# Nanobody mutants against a DUF4352 domain-containing protein

The target is a DUF4352 domain-containing protein from Candidatus Pacearchaeota.

Target sequence: MVEEGVTKFGKNIKLVCDDVNFEASYSAGTISIANTGNVPIFRVSLQMTTGGNYQTKDITEFSGGSSWPTNGLNQGGTFSGTIDVGSAEKIIVSPILIGTSAKGKKTFICGGQYGQELAV

Starting nanobody, numbered sequentially along the chain: QVQLVESGGGLVQAGGSLRLSCAASRRISSTNPMAWFRQAPGKEREFVAKISWVFGVATYGDSVKGRFTISRDNAEYLVYLQMDSLKPEDTAVYYCAAQKRSGYGTGPEDFAYWGQGTQVTVSS

Predicted structure:
Amino acid sequence: MVEEGVTKFGKNIKLVCDDVNFEASYSAGTISIANTGNVPIFRVSLQMTTGGNYQTKDITEFSGGSSWPTNGLNQGGTFSGTIDVGSAEKIIVSPILIGTSAKGKKTFICGGQYGQELAV
Amino acid sequence: QVQLVESGGGLVQAGGSLRLSCAASRRISSTNPMAWFRQAPGKEREFVAKISWVFGVATYGDSVKGRFTISRDNAEYLVYLQMDSLKPEDTAVYYCAAQKRSGYGTGPEDFAYWGQGTQVTVSS
């Protein structure tokens, strides 16, 4: 059985990842994110890497991420929050989009080439 | 047409200073990271410095850290390179460049727009 895809703006949500543009910065325990494109960023995923291991969390899983806008970070918006990354050596920030599927709203992580690596 | 225009190059004695400027269209400079590269004769184009638009985060090549400072004037859509403690090894054509989007690296292949360059010559 082929599962129906997730769409946004009338197209497959994976293609919408090509249209996302954002700046990210991490400094002194604070992550900063600016939406410099016109696609709302529903959430961001943080992959925290230590040696050969990694852990992935949604930004809202951090106490400093609870202020992320409920309906996403819109065009021109910025976010800043204290994020405890533990002993991580690097962070990969990936946009999370929200779209529509046959069964309702569904999120999609724009991983791989769409993530941005930040040094800790 | 999209153009980046460098200025401020010239001849200076070792130990001196120069300030380069790059003017870009609002569309390019208002959303995307901008950078300086340089190329000496017979050498490959070398990354010098990059600055992001919103947060102003600067990244420097190892050979210029501590001596060069990249900055930008977002209101005037200008990017500057302040070059202090200049050495003869800094002699090169300096290029302004811009990325198509944030998050790209510091290799020449990560930049979509290039200026024509301005010559910097540092005499001993």

All structures and binding effects described here are computed, and none is measured.

## S102K/G103Q

For the binder carrying S102K/G103Q, predicted association with the target is disfavored relative to the baseline, which is the starting nanobody. In CDR3, the backbone of S102 hydrogen-bonds to target N21, and G103 grazes target Q116. The mutant cannot be placed reliably. Longer side chains may crowd this loop, though neither mutation can be blamed alone.

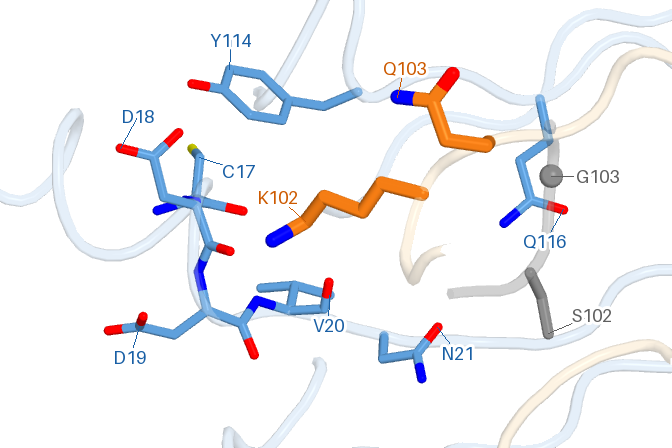
S102K/G103Q is overlaid on the baseline pose near target D18, N21 and Q116, with old side chains gray, new ones orange and target residues blue. Here and below, any dashes link polar atoms that lie close in one sampled model; some don't hold up in repeat predictions, and the text doesn't count them.

## F55Y

Versus the baseline, F55Y is predicted to bind worse. F55, in CDR2, makes a backbone hydrogen bond to target E23 and lies against the strand residues E23, S25, S32, I33 and A34. Tyrosine adds only a hydroxyl, yet its binding mode is uncertain. This patch may prefer a wholly nonpolar ring.

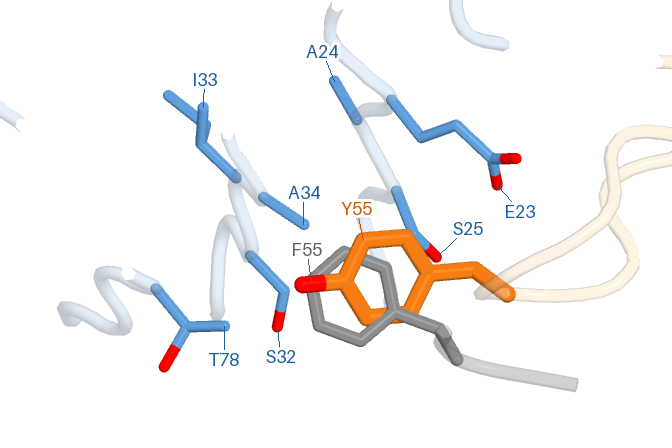
F55Y is shown with target E23, S25, S32, I33 and A34.

## S102T

Per the model, S102T probably impairs recognition of the target. No dependable pose emerges to show whether the backbone bond to target N21 survives. Threonine keeps the hydroxyl but branches next to the main chain, which may restrict CDR3 or need more room than is available.

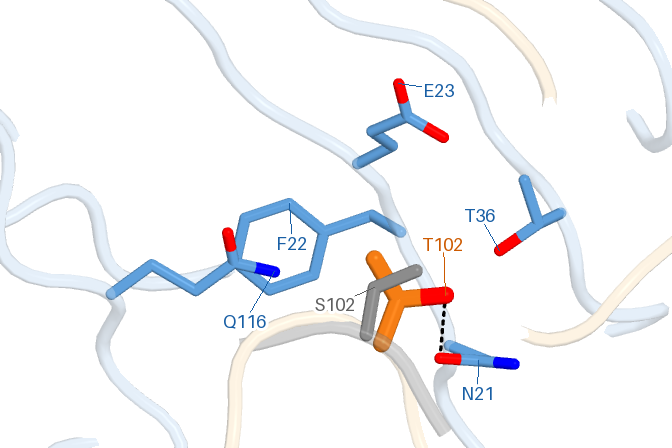
S102T is shown with target N21, F22 and E23.

## S102G

With S102G installed, the nanobody is expected to be a superior binder, and this mutant becomes the baseline. Glycine keeps the bond to target N21, which needs no side chain. The gains are nearby: binder R101 packs against target D19 and forms a salt bridge with it, while binder Y104 hydrogen-bonds to the backbone of target F22. A smaller, more flexible residue may let these neighbors settle.

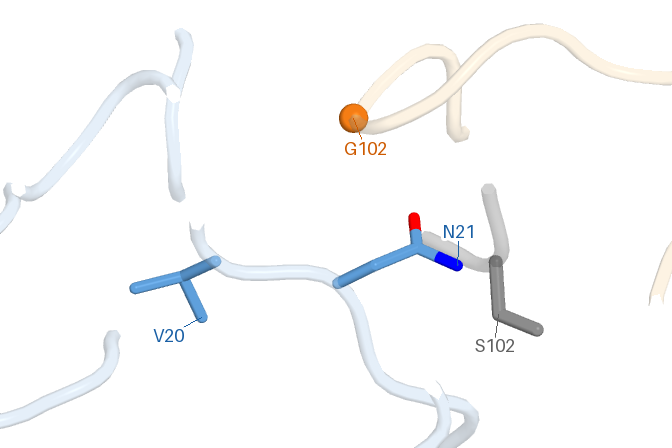
S102G is shown near target V20 and N21, with the previous binder overlaid on the new pose.

## Y104G

For the binder carrying Y104G, computed association is strongly disfavored relative to the baseline. Besides its hydrogen bond to the F22 backbone, this CDR3 tyrosine rests against target F22 and Q116. Glycine offers neither ring nor hydroxyl, and the mutant finds no convincing pose, suggesting that Y104 anchors the loop.

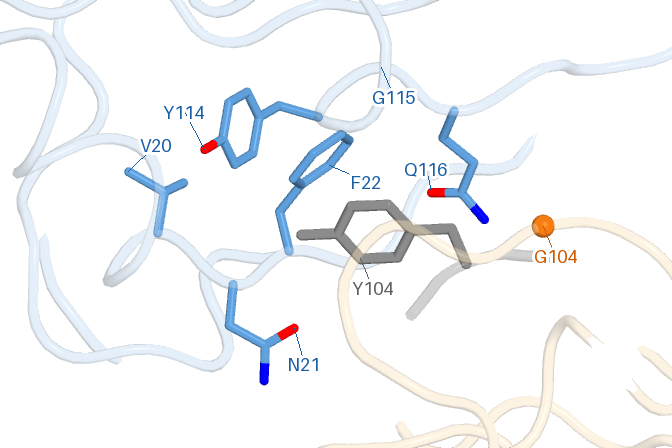
Y104G is shown with target N21, F22 and Q116.

## P33Y

Versus the baseline, P33Y binds worse in the prediction. The CDR1 proline only brushes target E23, whereas tyrosine hydrogen-bonds to target Q116. Binder N32 also gains contacts with F22 and E23, and F55 with S25. However, binder V54 leaves A34, and R101 loses its packing and salt bridge with D19. The new contacts apparently do not repay those losses.

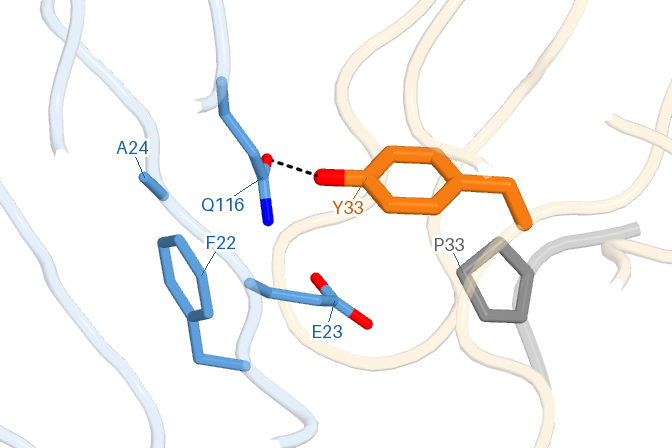
P33Y is shown with target F22, E23, A24 and Q116.

## F55H

Per the model, F55H probably impairs recognition severely. The baseline phenylalanine covers target E23, S32, I33 and A34, but the histidine mutant has no trustworthy placement. Its ring is smaller and more polar, so aromatic character alone seems insufficient on these strands.

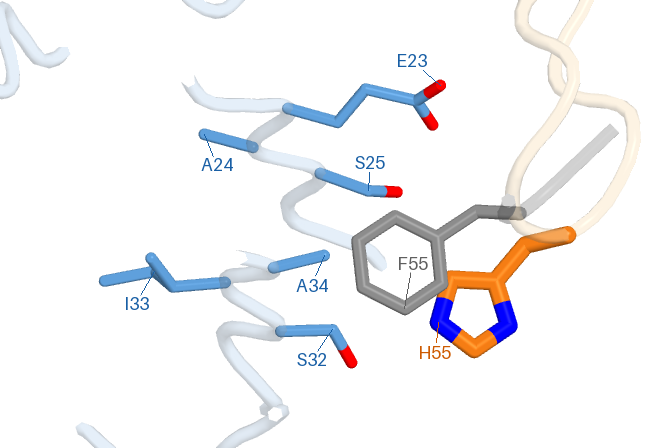
F55H is overlaid on the baseline pose beside target E23, S32, I33 and A34.

## S52G/Y104G

With S52G/Y104G installed, the nanobody is predicted to be a far inferior binder. The mutations remove the CDR2 hydroxyl that bonds to target E23 and the CDR3 ring that meets F22 and Q116, leaving the pose unresolved. Y104G is very costly by itself, so this mutant reveals little about S52.

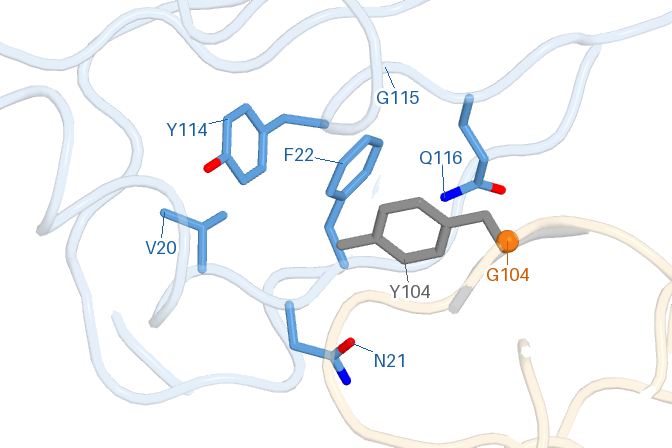
Y104G from the double mutant is overlaid on the baseline pose near target F22 and Q116.

## G103H

For the binder carrying G103H, modelled association is favored over the baseline, and the mutation is carried forward with S102G. Neither residue at this CDR3 position touches the target consistently. Elsewhere, binder S52 gains packing on E23, and F55 on A24 and S25, while R101 gives up a hydrogen bond to the D18 backbone and its packing on D19. The contacts do not clearly explain the gain; histidine may act indirectly by limiting the loop's flexibility.

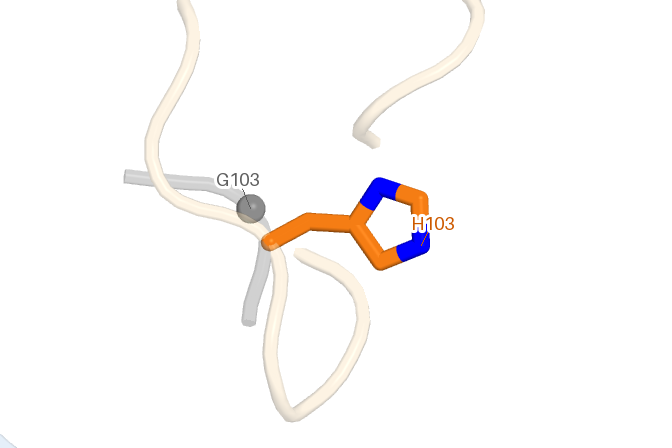
G103H is shown with no target residue close enough to be drawn.

## T31Y/G102S

Versus the baseline, T31Y/G102S is predicted to bind better. It becomes the baseline, keeping H103 and restoring the original serine. In CDR1, T31 barely reaches target E23 and T36, whereas the larger tyrosine packs against T36. S102 retains the backbone bond to N21, rests on target D18 and hydrogen-bonds to its backbone. Binder R101 regains packing on D19, although F55 leaves A24 and S25.

Both mutations add contacts, and neither is isolated here. Since glycine was favored earlier, serine's value may depend on its surroundings, or Y31 may supply the gain.

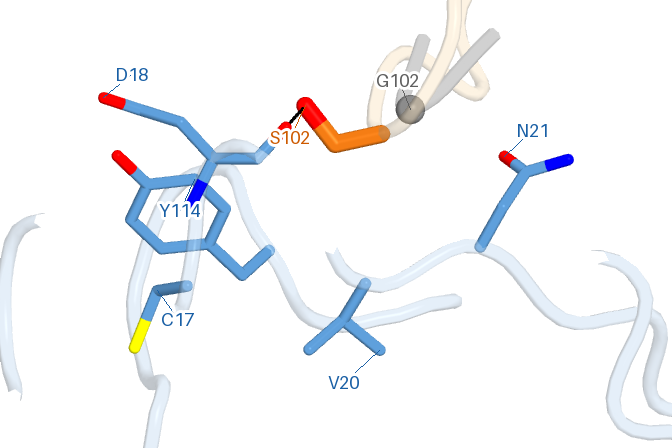
G102S is shown with target D18, V20 and N21.

## F55Y on the T31Y/G103H background

Per the model, F55Y probably impairs recognition on this background too. Tyrosine keeps the phenylalanine's contacts, adds packing on target A24 and S25, and hydrogen-bonds to the backbone of I33 and A34. These added contacts do not explain the decline. One possibility is that taking the hydroxyl out of water costs more than its bonds return.

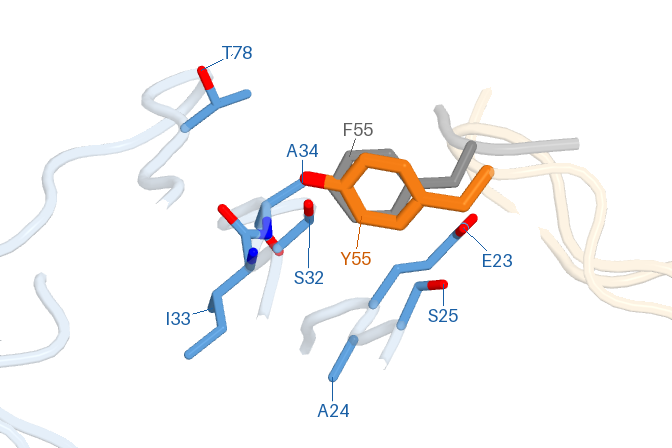
F55Y is shown with target E23, A24, S25, I33 and A34.

## R101V/S102D

With R101V/S102D installed, the nanobody is expected to be a much poorer binder. Valine still packs on target N21 but loses arginine's packing and salt bridge with D19. Aspartate keeps the bond to N21, but replaces serine's hydrogen bond to the D18 backbone with a negative charge beside that acidic residue. Binder N32 gains a hydrogen bond to N21. Lost attraction and new repulsion plausibly both matter, though their shares are unknown.

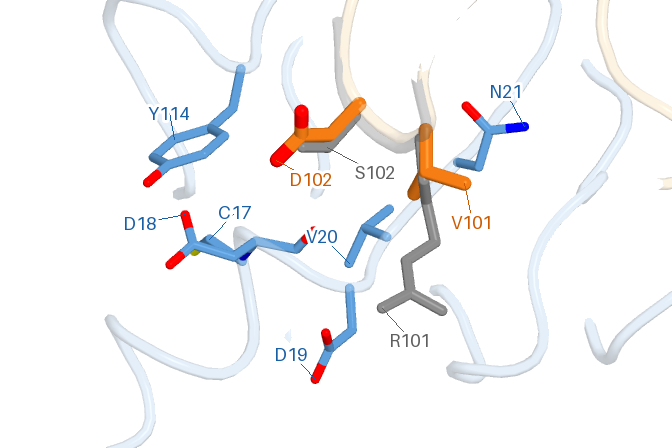
R101V/S102D is shown with target D18, D19 and N21.

## W53S/V54M

For the binder carrying W53S/V54M, predicted association is heavily disfavored relative to the baseline. Both original CDR2 residues bond to target E23 through their backbones, and V54 packs on E23 and A34. S53 loses its bond and only skims E23 and T36. M54 keeps its bond, but packs on A34, T36 and G76.

The pose shifts, giving binder Y31 a contact with Q75, K100 a bond to N21 and R101 a bond to D18. Meanwhile, S52 loses packing on E23, R101 loses packing on D19, and S102 loses its bond to D18. The original pair may hold CDR2 in register on E23.

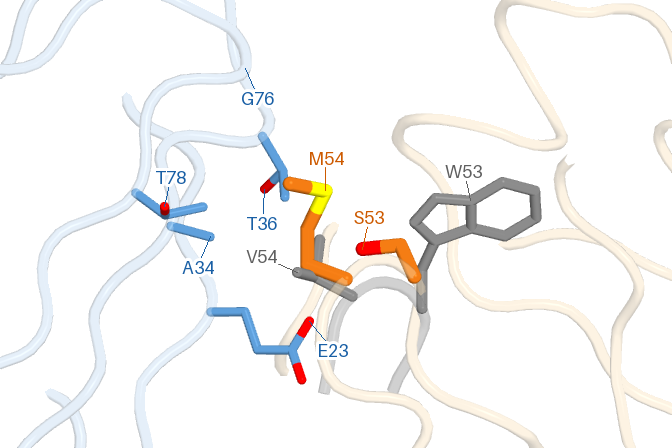
W53S/V54M is shown with target E23, A34, T36 and G76.

## V54N/Y104L

Versus the baseline, V54N/Y104L is computed to bind far worse, and its pose is unreliable. Asparagine puts a polar amide where valine packs against target E23 and A34. Leucine remains hydrophobic but cannot make tyrosine's hydrogen bond to the F22 backbone. Either mutation could be responsible.

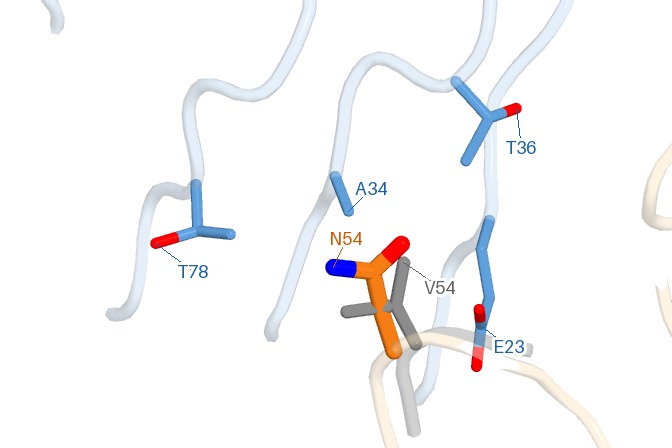
V54N is shown with target E23, A34 and T36.

## F55R/S102R

Per the model, F55R/S102R probably damages recognition greatly, and no credible pose is found. Arginine might seem suited to target E23 and D18, but it replaces the ring covering S32, I33 and A34 and the small serine bonded to the D18 backbone. For this pair, fit appears to matter more than complementary charge.

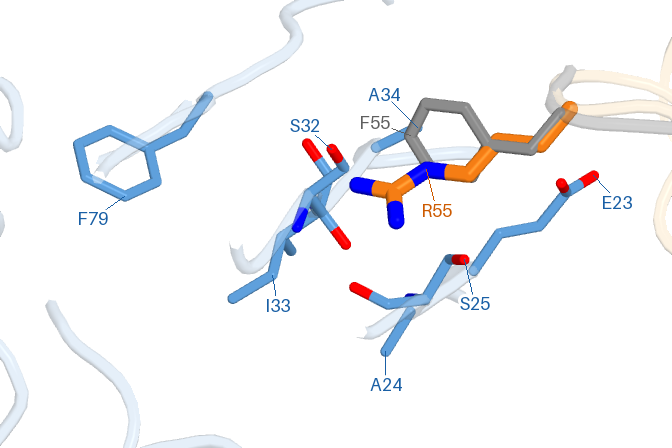
F55R is overlaid on the baseline pose beside target E23, S32, I33 and A34.

## S102M

With S102M installed, the nanobody is predicted to be a greatly inferior binder. Methionine packs against target V20 and Y114 but loses serine's contacts with D18 and N21. Binder R101 also stops packing on D19, and Y104 loses its bond to F22. The long side chain seems to displace CDR3, consistent with a preference for small residues here.

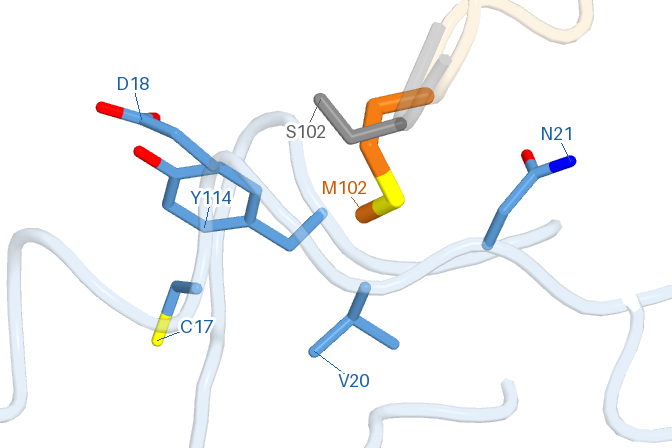
S102M is shown with target D18, V20, N21 and Y114.

## What the predictions favor

The best design overall is T31Y/G103H. It has a confidently modelled interface and is predicted to bind far better than the starting nanobody.

Its sequence is: QVQLVESGGGLVQAGGSLRLSCAASRRISSYNPMAWFRQAPGKEREFVAKISWVFGVATYGDSVKGRFTISRDNAEYLVYLQMDSLKPEDTAVYYCAAQKRSHYGTGPEDFAYWGQGTQVTVSS

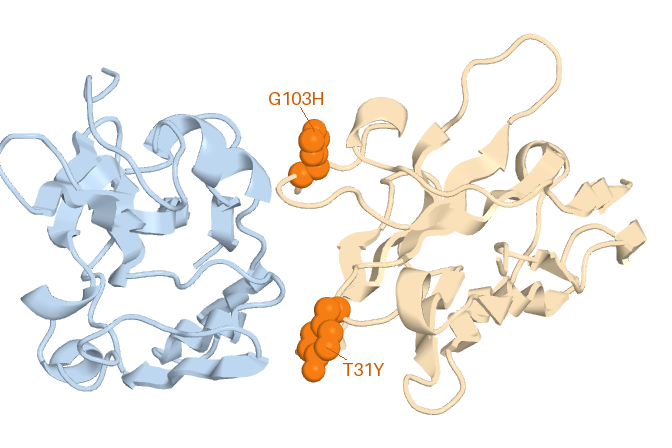
The final complex is shown with the target pale blue, the binder pale orange and the side chains that differ from the start as orange spheres.

On the target's strands, the predictions favor a CDR2 that holds E23 through the S52 hydroxyl and the backbones of W53, V54 and F55. Binder position 55 needs a nonpolar ring over S32, I33 and A34, and position 54 appears suited to compact, hydrophobic valine. Evidence for positions 52 to 54 comes only from double mutants.

In CDR3, they favor positively charged R101 against target D19, a small serine or glycine at 102 whose backbone bonds to N21, and Y104 supplying a ring and a hydroxyl at F22 and Q116. H103 helps without steady contact, and Y31 in CDR1 may help by reaching target T36.

The predictions argue against polar replacements for F55, branched, long or acidic side chains at 102, removal of the Y104 ring, and tyrosine at 33. They also caution against judging a mutation by its new contacts alone, especially when it disturbs R101 or Y104.